Engineer: The target is an RNase H type-1 domain-containing protein, with this sequence: MRVTIIADASFCPNTNVAGYGYWIATERGKQGGGGEMKGRVEGNIAAEMQAVANALHIALRLTLVQQKDEVLIQTDCMAAIDAFEGKRRNLPAQEWEAVQVLRRLRSDNDLQLVFRHVKGHTGKKEARFVTNKLCDRRAKEAMRRARARVQLENV

The starting binder is a nanobody, and both chains are numbered sequentially: QGQLVESGGGLVQPGGSLRLSCADAGSSFSVYTMGWYRQAPGKERELVARIDILGRTDYADFVKGRFTISRDNAKSTLYLQMNSLKPEDTAMYYCAKGLYFFRVKDELYWGQGTRVTVSA

Here is the predicted structure of the unmutated complex.
Amino acid sequence: MRVTIIADASFCPNTNVAGYGYWIATERGKQGGGGEMKGRVEGNIAAEMQAVANALHIALRLTLVQQKDEVLIQTDCMAAIDAFEGKRRNLPAQEWEAVQVLRRLRSDNDLQLVFRHVKGHTGKKEARFVTNKLCDRRAKEAMRRARARVQLENV
Amino acid sequence: QGQLVESGGGLVQPGGSLRLSCADAGSSFSVYTMGWYRQAPGKERELVARIDILGRTDYADFVKGRFTISRDNAKSTLYLQMNSLKPEDTAMYYCAKGLYFFRVKDELYWGQGTRVTVSA
């Protein structure tokens, strides 16, 4: 695999806000980051799928992913993997939107996408588990910022 | 990056029609939410219409069914069909594309604009 992407999300069901975190590792460079999701997010699975779509889009903008690359996408959300692989039907609108983003990014850049389920929160100290923990922390911090903003607006 | 180029503006009489086009020379047009904005002299830039990647549309209240936004992903082109034009529609019209999933920074990429003038 020439490119590895790890993505994670944090969703608040009381306020419908979410955050995401990512790690991108390639021979061309490495980049971690995160941010707040735009607008109302309708569920945890949608948030996880948007995190994956955001990570791939960012990797392309930063030229860390390029034409014809093979991209290993890792998430702890099996329902997201099943959706991206076409194994689920009648997806909610936000999940379908994320599938369309990923498919269009794949097609436009002639990418090979490979999905891998990874366990979250293992407590292990190997680099891949530390990287997963950092993505989770970034997602939570971003979600908490968005939640605090919404709660102030309701005063 | 992408470069957005608007066309189709001009001078038209009240009640007339224009079709604006916005060509995106960049990659991945189909994953962006696209929009038309306008700015009259001395006023703030305002949303006219928006279309997402699933084709769902949102219009400003002042449009009142007179304008139609559409996209052709195969041609990387955004359109605005403007009918029943009024003098108050006189403005610079801008095409914009944005990252729909980000909120921390609303990063819009803008075209240079095309002028629409509605006068007798």
């Amino acid at each position: 695999m020439r490119v590895t992407i790890i993505a994670d999300a944090s969703f608040c069901p009381n306020t419908n806000v979410a955050g995401y975190g990512y790690w991108i590792a390639t021979e061309r460079g490495k980049q971690g980051g995160g941010g707040e999701m735009k607008g109302r997010v309708e569920g945890n699975i949608a948030a996880e799928m948007q995190a994956v779509a955001n990570a791939l889009h960012i990797a392309l903008r930063l030229t860390l992913v390029q034409q014809k690359d093979e991209v290993l996408i890792q998430t702890d959300c099996m329902a997201a993997i099943d959706a991206f692989e076409g194994k689920r039907r009648n997806l909610p609108a936000q999940e379908w939107e994320a599938v369309q983003v990923l498919r269009r990014l794949r097609s436009d850049n002639d990418l090979q996408l490979v999905f891998r389920h990874v366990k979250g929160h293992t407590g292990k100290k190997e680099a891949r588990f530390v990287t997963n923990k950092l993505c989770d922390r970034r997602a939570k911090e971003a979600m908490r910022r968005a939640r605090a903003r919404v709660q102030l607006e309701n005063v | 990056q992408g470069q957005l180029v608007e066309s189709g503006g001009g001078l038209v009489q009240p009640g007339g029609s224009l079709r604006l086009s916005c060509a995106d020379a960049g990659s991945s047009f189909s994953v962006y939410t696209m929009g038309w904005y306008r700015q009259a002299p001395g006023k703030e830039r305002e949303l006219v219409a928006r279309i997402d990647i699933l084709g769902r549309t949102d219009y400003a209240d002042f449009v009142k069914g007179r304008f139609t936004i559409s996209r052709d992903n195969a041609k990387s082109t955004l359109y605005l069909q403007m009918n029943s034009l009024k003098p108050e529609d006189t403005a610079m019209y801008y095409c914009a594309k944005g990252l729909y999933f980000f909120r921390v920074k609303d990063e819009l990429y803008w075209g240079q604009g095309t002028r629409v003038t509605v006068s007798a």

Analyst: Every structure and every effect of an edit here is computed rather than measured.

Engineer: What does Y100W+R103N do in the binder's CDR3 loop?

Analyst: It scores below the starting design, which remains the baseline. Originally, binder Tyr100 rests against target Glu97, while binder Arg103 touches target Lys38 and shares a backbone hydrogen bond with target Glu36. The variant cannot be placed reliably, so its contacts offer no explanation.

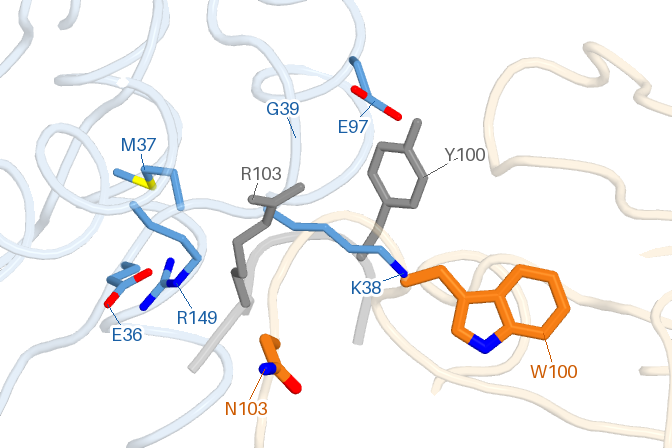
Y100W+R103N overlaid on the earlier pose, with old side chains gray, new ones orange, and target residues including Glu36, Lys38 and Glu97 blue. Dashes in these pictures mark polar contacts in a single prediction; only those that persist from model to model count as bonds in the text.

Engineer: What about F102P+R103N?

Analyst: That is a predicted loss, and it is dropped. Binder Phe102 lies against target Tyr20, Asn54 and Ile58. Proline removes the aromatic ring and restricts the backbone, but the new pose is uncertain and neither edit can be singled out.

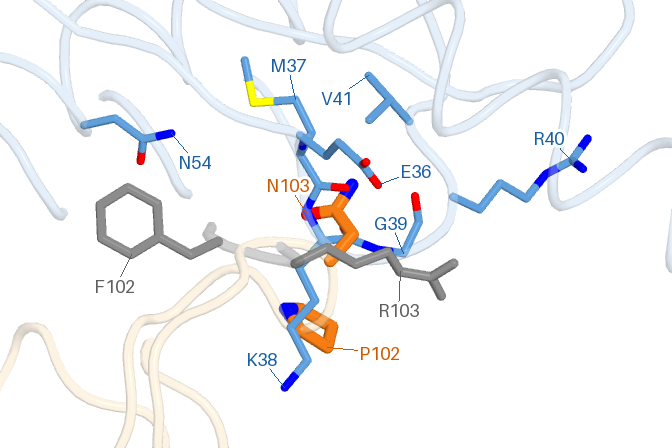
F102P+R103N overlaid on the earlier pose, near target Glu36, Lys38 and Asn54.

Engineer: How does S28N fare in CDR1?

Analyst: It is expected to enhance affinity and becomes the baseline. Binder Ser28 only grazes target Leu105, Asp108 and Asn109. Asparagine settles against that leucine and hydrogen-bonds to target Asn109, suggesting that its longer polar side chain reaches this helix more easily.

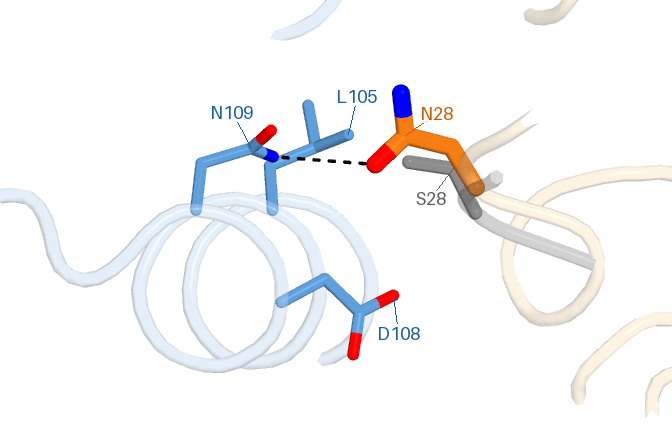
S28N beside target Leu105, Asp108 and Asn109.

Engineer: And Y32F+R56K, spanning CDR1 and CDR2?

Analyst: The pair scores below the baseline and is set aside. Binder Tyr32 hydrogen-bonds to target His57, which phenylalanine, lacking the hydroxyl, hardly contacts. Binder Arg56 brushes target Ala93 and Glu97, while lysine finds no consistent partner. Either edit could be responsible.

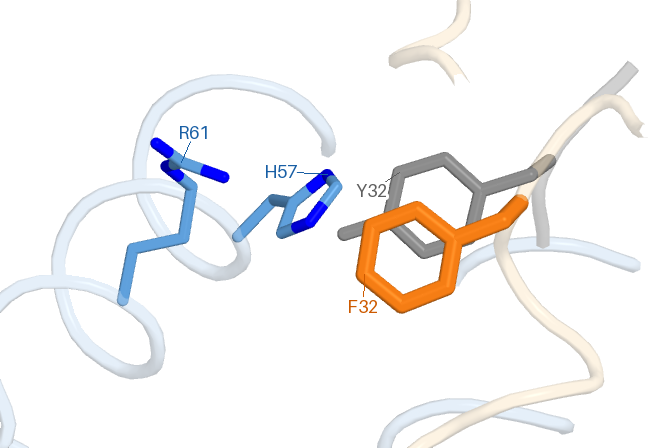
Y32F beside target His57 and Arg61.

Engineer: What happens with L99F+F101L in CDR3?

Analyst: This is a predicted gain, and both edits carry forward. Binder Leu99 only skims target Lys38, whereas phenylalanine's broad ring meets target His57, Ile58 and Arg61. Binder Leu101 retains target Ala53 and Val101, trading Glu97 for His57. The pose shifts, costing CDR1 its hydrogen bonds to target Arg104 and Asn109, but fuller CDR3 packing may outweigh that.

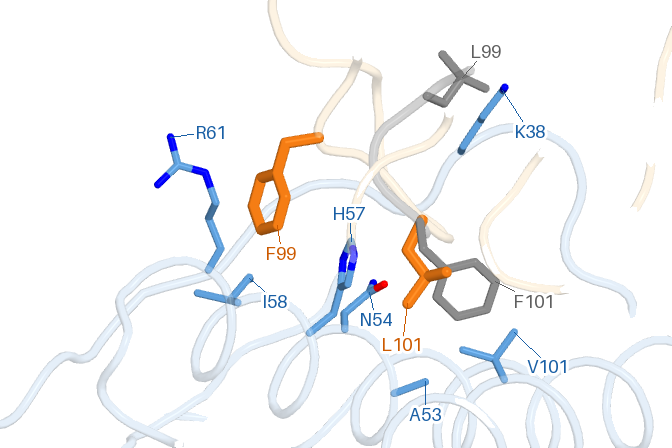
L99F+F101L among target Ala53, His57, Ile58, Arg61 and Val101.

Engineer: What does L101Y do from there?

Analyst: It is expected to reduce affinity, so leucine stays. Of the leucine's target partners, Ala53, His57 and Val101, tyrosine keeps only the last. A bulky ring with a polar tip probably fits this spot less well.

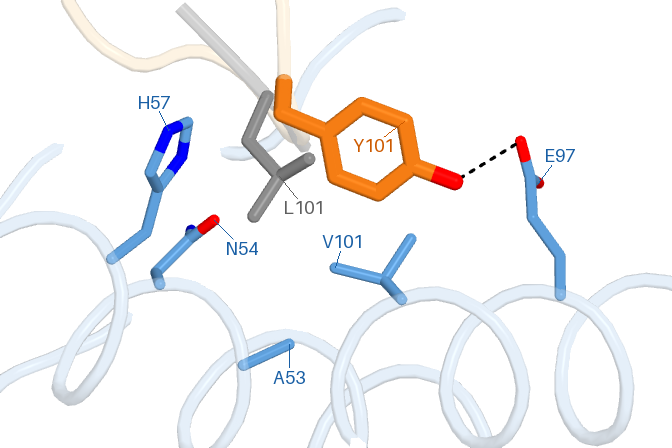
L101Y near target Ala53, His57 and Val101.

Engineer: How does F102P+R103N fare on this baseline?

Analyst: It scores far below and is discarded. Binder Phe102 now sits among target Gln50, Ala53, Glu97, Ala98 and Val101, with its backbone hydrogen-bonded to target Lys38 and Asn54. Binder Arg103 covers target Tyr20, Asn54 and Ile58, and hydrogen-bonds to Asn54 and His57. No dependable pose emerges, plausibly because two well-connected residues go at once.

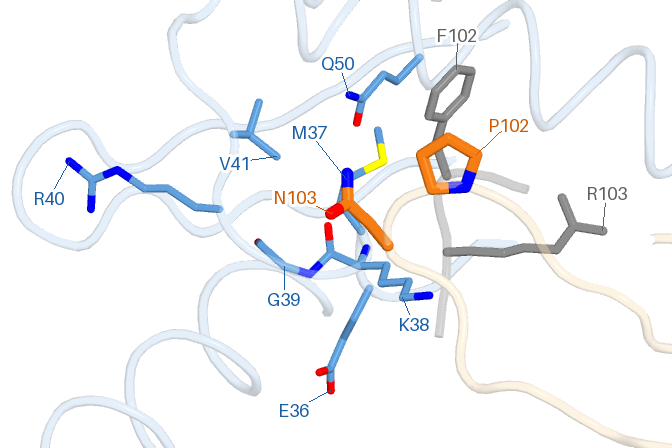
F102P+R103N overlaid on the earlier pose, near target Glu36, Lys38 and Gln50.

Engineer: What about G98S+Y100P, also in CDR3?

Analyst: That variant scores above the baseline and replaces it. Binder Gly98 has no lasting contact, but serine hydrogen-bonds to target Lys38. Binder Tyr100 only brushes target Lys38 and His57, and proline likewise grazes target Asn54. CDR1 regains its bonds to target Arg104 and Asn109. Both edits may stiffen the loop, though their contributions cannot be separated.

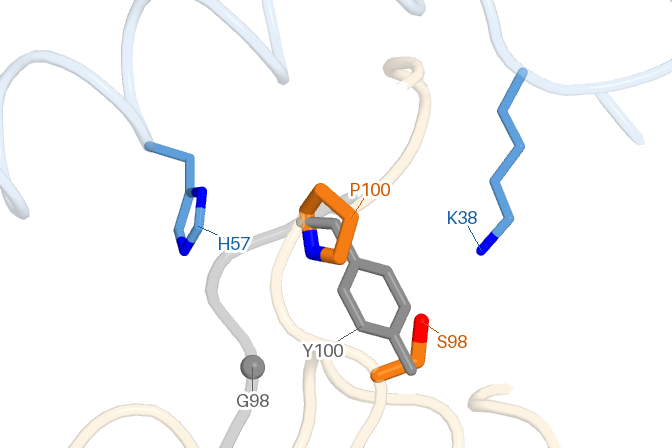
G98S+Y100P beside target Lys38 and His57.

Engineer: And D106E, further along that loop?

Analyst: Predicted affinity is essentially unchanged, so aspartate stays. Neither side chain holds a steady contact with the target, which may explain why the extra length matters little, although a few contacts change elsewhere.

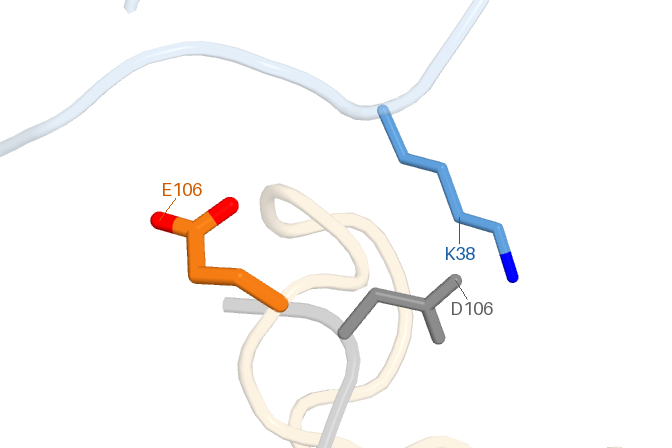
D106E shown with target Lys38.

Engineer: What comes of L54I+R103N, in CDR2 and CDR3?

Analyst: A predicted loss, leaving the baseline in place. The pose shifts, and where binder Leu54 meets target Trp96, Glu97 and Gln100, isoleucine meets Gln100, Val101 and Arg104. Asparagine at binder position 103 keeps target Tyr20 but gives up Asn54, Ile58 and the bond to His57. Either the altered branching or the shorter reach could matter.

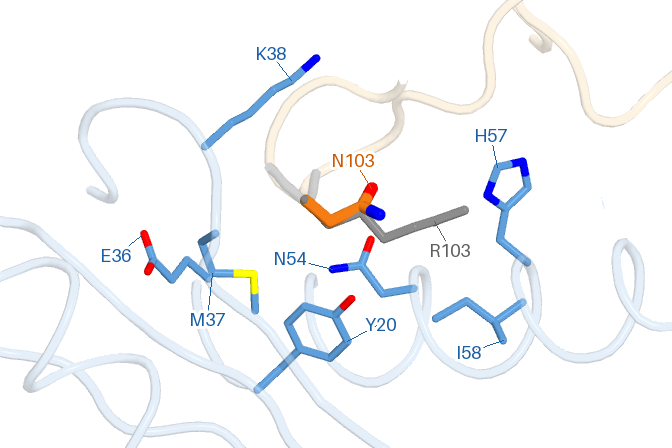
R103N near target Tyr20, Asn54, His57 and Ile58.

Engineer: How about F99L+V104I in CDR3?

Analyst: It is expected to reduce affinity sharply and is not kept. Leucine at binder position 99 still touches target His57 and Arg61. Binder Ile104 preserves valine's backbone bond to target Glu36 and adds contact with target Lys38. CDR1 exchanges some partners, but the contacts at the edited sites do not explain so large a drop.

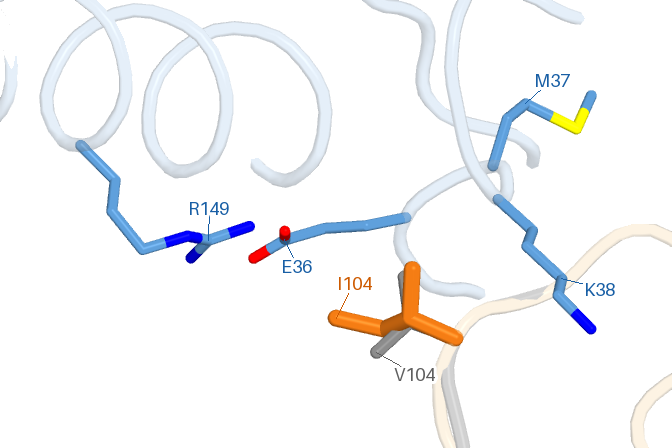
V104I beside target Glu36, Lys38 and Arg149.

Engineer: What does R103T do alone?

Analyst: It scores below the baseline, so arginine stays. Threonine touches target Tyr20 and hydrogen-bonds to the backbone of target Glu36, but loses the target's Asn54, His57 and Ile58. A short side chain seems unable to span that patch.

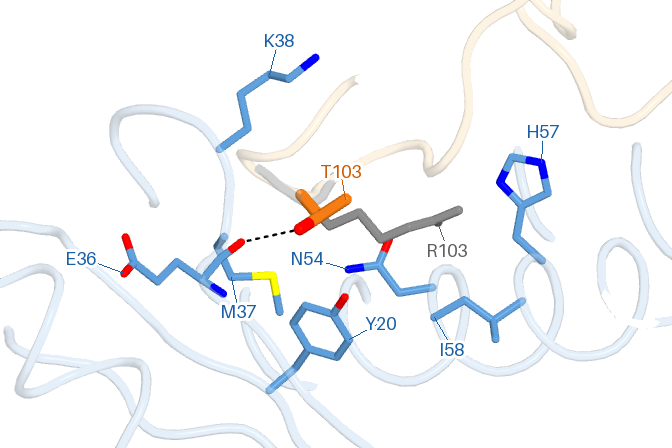
R103T near target Tyr20, Glu36, Asn54 and His57.

Engineer: And L54Y+R103G?

Analyst: The predicted loss is large, and neither edit is kept. Tyrosine adds bulk where binder Leu54 meets target Trp96, Glu97 and Gln100, while glycine removes the side chain bridging target Tyr20 and His57. The variant's placement is too uncertain to reveal new contacts.

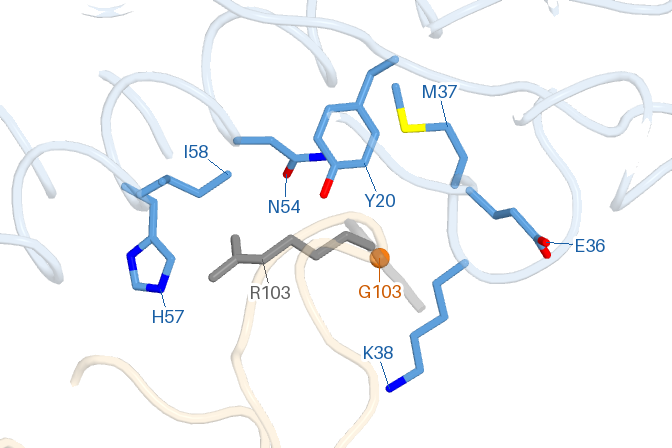
R103G shown with target Tyr20, Asn54, His57 and Ile58.

Engineer: What about L54Y by itself?

Analyst: It also scores far below the baseline, so leucine remains. Tyrosine keeps target Trp96 and Glu97 but loses Gln100, and neighbouring binder Ile53 comes away from target Glu97. The ring may be too large for CDR2 to sit closely on this helix.

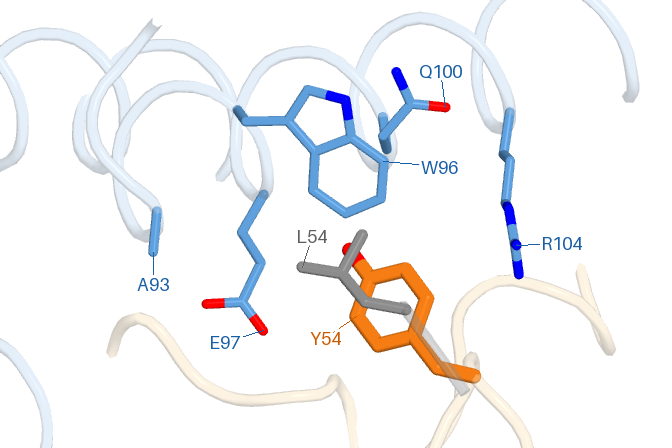
L54Y beside target Trp96, Glu97 and Gln100.

Engineer: How does L54K+F102P compare?

Analyst: It is expected to reduce affinity greatly, and the baseline stands. Lysine puts a charge where binder Leu54 rests on target Trp96. Proline cannot donate a backbone hydrogen bond, which could disrupt the pairing of binder position 102 with target Lys38. Without a trustworthy pose, both explanations are tentative.

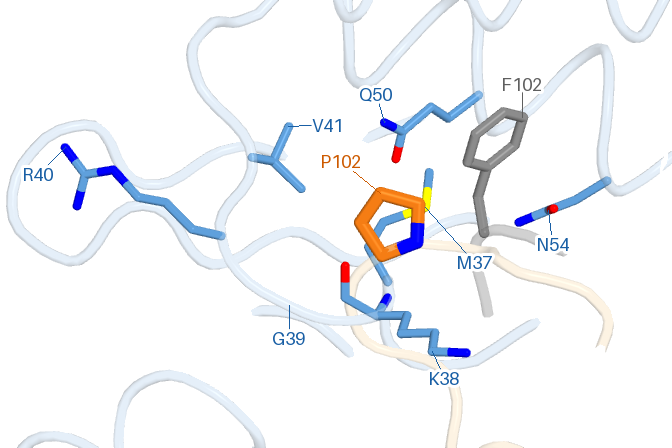
F102P overlaid on the earlier pose, near target Lys38, Gln50 and Asn54.

Engineer: What does N28S+S30N do in CDR1?

Analyst: It scores about level with the baseline and is not adopted. Serine at binder position 28 loses the bond to target Asn109. Binder Asn30 keeps the backbone bond to target Arg104 and adds packing there, but lacks serine's bond to target Asp108. CDR3 contacts also rearrange, so several effects may cancel.

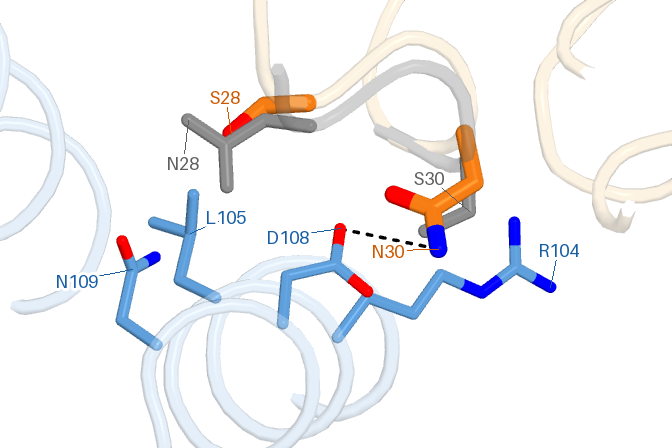
N28S+S30N beside target Arg104, Leu105, Asp108 and Asn109.

Engineer: And F29M+R103Q, in CDR1 and CDR3?

Analyst: No clear change is predicted, so the baseline holds. Neither residue at binder position 29 steadily engages the target. Although the pose shifts, binder Gln103 covers target Tyr20, Asn54 and Ile58 as arginine does, hydrogen-bonding to Tyr20 instead of His57. Reach may matter more here than positive charge.

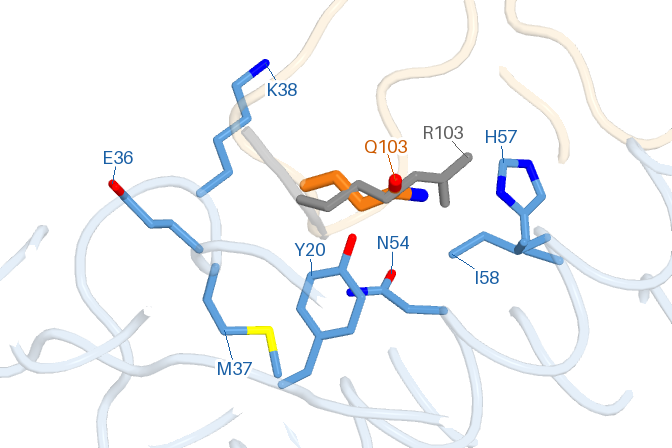
R103Q near target Tyr20, Asn54 and Ile58.

Engineer: What happens with F102N?

Analyst: It brings a predicted gain and is kept. Phenylalanine's contacts around target Ala53 and Val101 go, as does its backbone bond to target Lys38. Asparagine instead lies against target Tyr20 and Asn54, hydrogen-bonding to the latter. Binder Leu101 picks up target Gln50, and binder Arg103 leaves target Tyr20 to pair backbones with target Glu36. The benefit may come from this wider rearrangement of the loop.

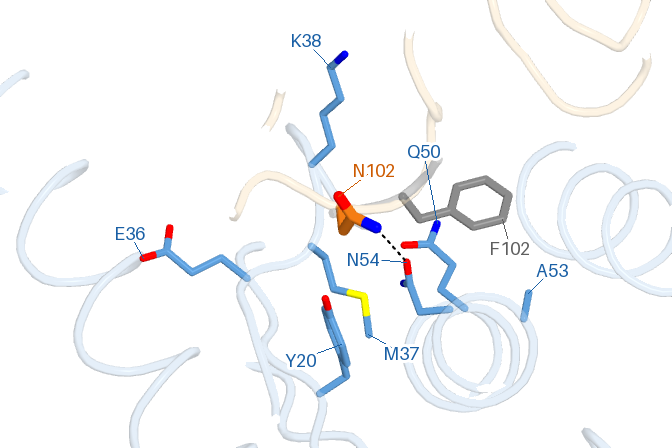
F102N among target Tyr20, Glu36, Gln50 and Asn54.

Engineer: Which design is best overall?

Analyst: The one carrying S28N+G98S+L99F+Y100P+F101L+F102N scores far above the start, with a confidently predicted interface. Its sequence is: QGQLVESGGGLVQPGGSLRLSCADAGSNFSVYTMGWYRQAPGKERELVARIDILGRTDYADFVKGRFTISRDNAKSTLYLQMNSLKPEDTAMYYCAKSFPLNRVKDELYWGQGTRVTVSA

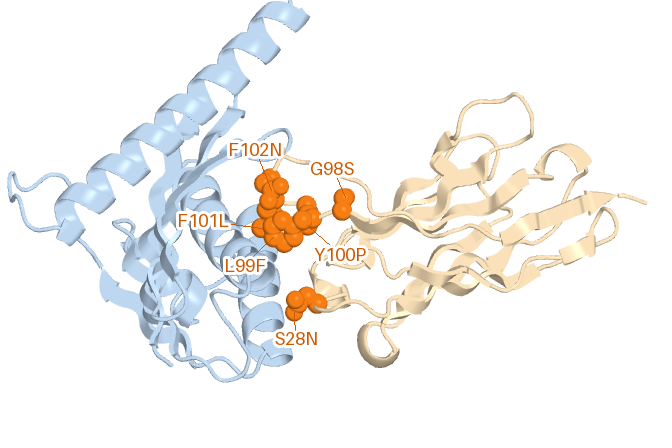
The whole final complex, with the target pale blue, the binder pale orange and side chains that differ from the start as orange spheres.

Engineer: What does this target want from a binder?

Analyst: The predictions favor hydrophobic packing on its helices, bordered by hydrogen bonds. In CDR3, that means an aromatic Phe99 against target Asn54, His57 and Val101, and an aliphatic Leu101 against target Gln50, Glu97 and Val101. A small amide, binder Asn102, suits target Tyr20 and Asn54. Long polar side chains fare best at binder position 103, though those comparisons precede the arginine's move to a salt bridge with target Glu36.

In CDR2, they favor Leu54 against target Trp96, Glu97 and Gln100, with binder Ile53 alongside. In CDR1, Val31 supplies packing, while Asn28, Ser30 and Tyr32 hydrogen-bond to target Asn109, Asp108 and His57, respectively.

The predictions disfavor tyrosine at binder positions 54 and 101, and short side chains at 103. Proline at binder position 102 also looks risky, although it only ever appears alongside another edit.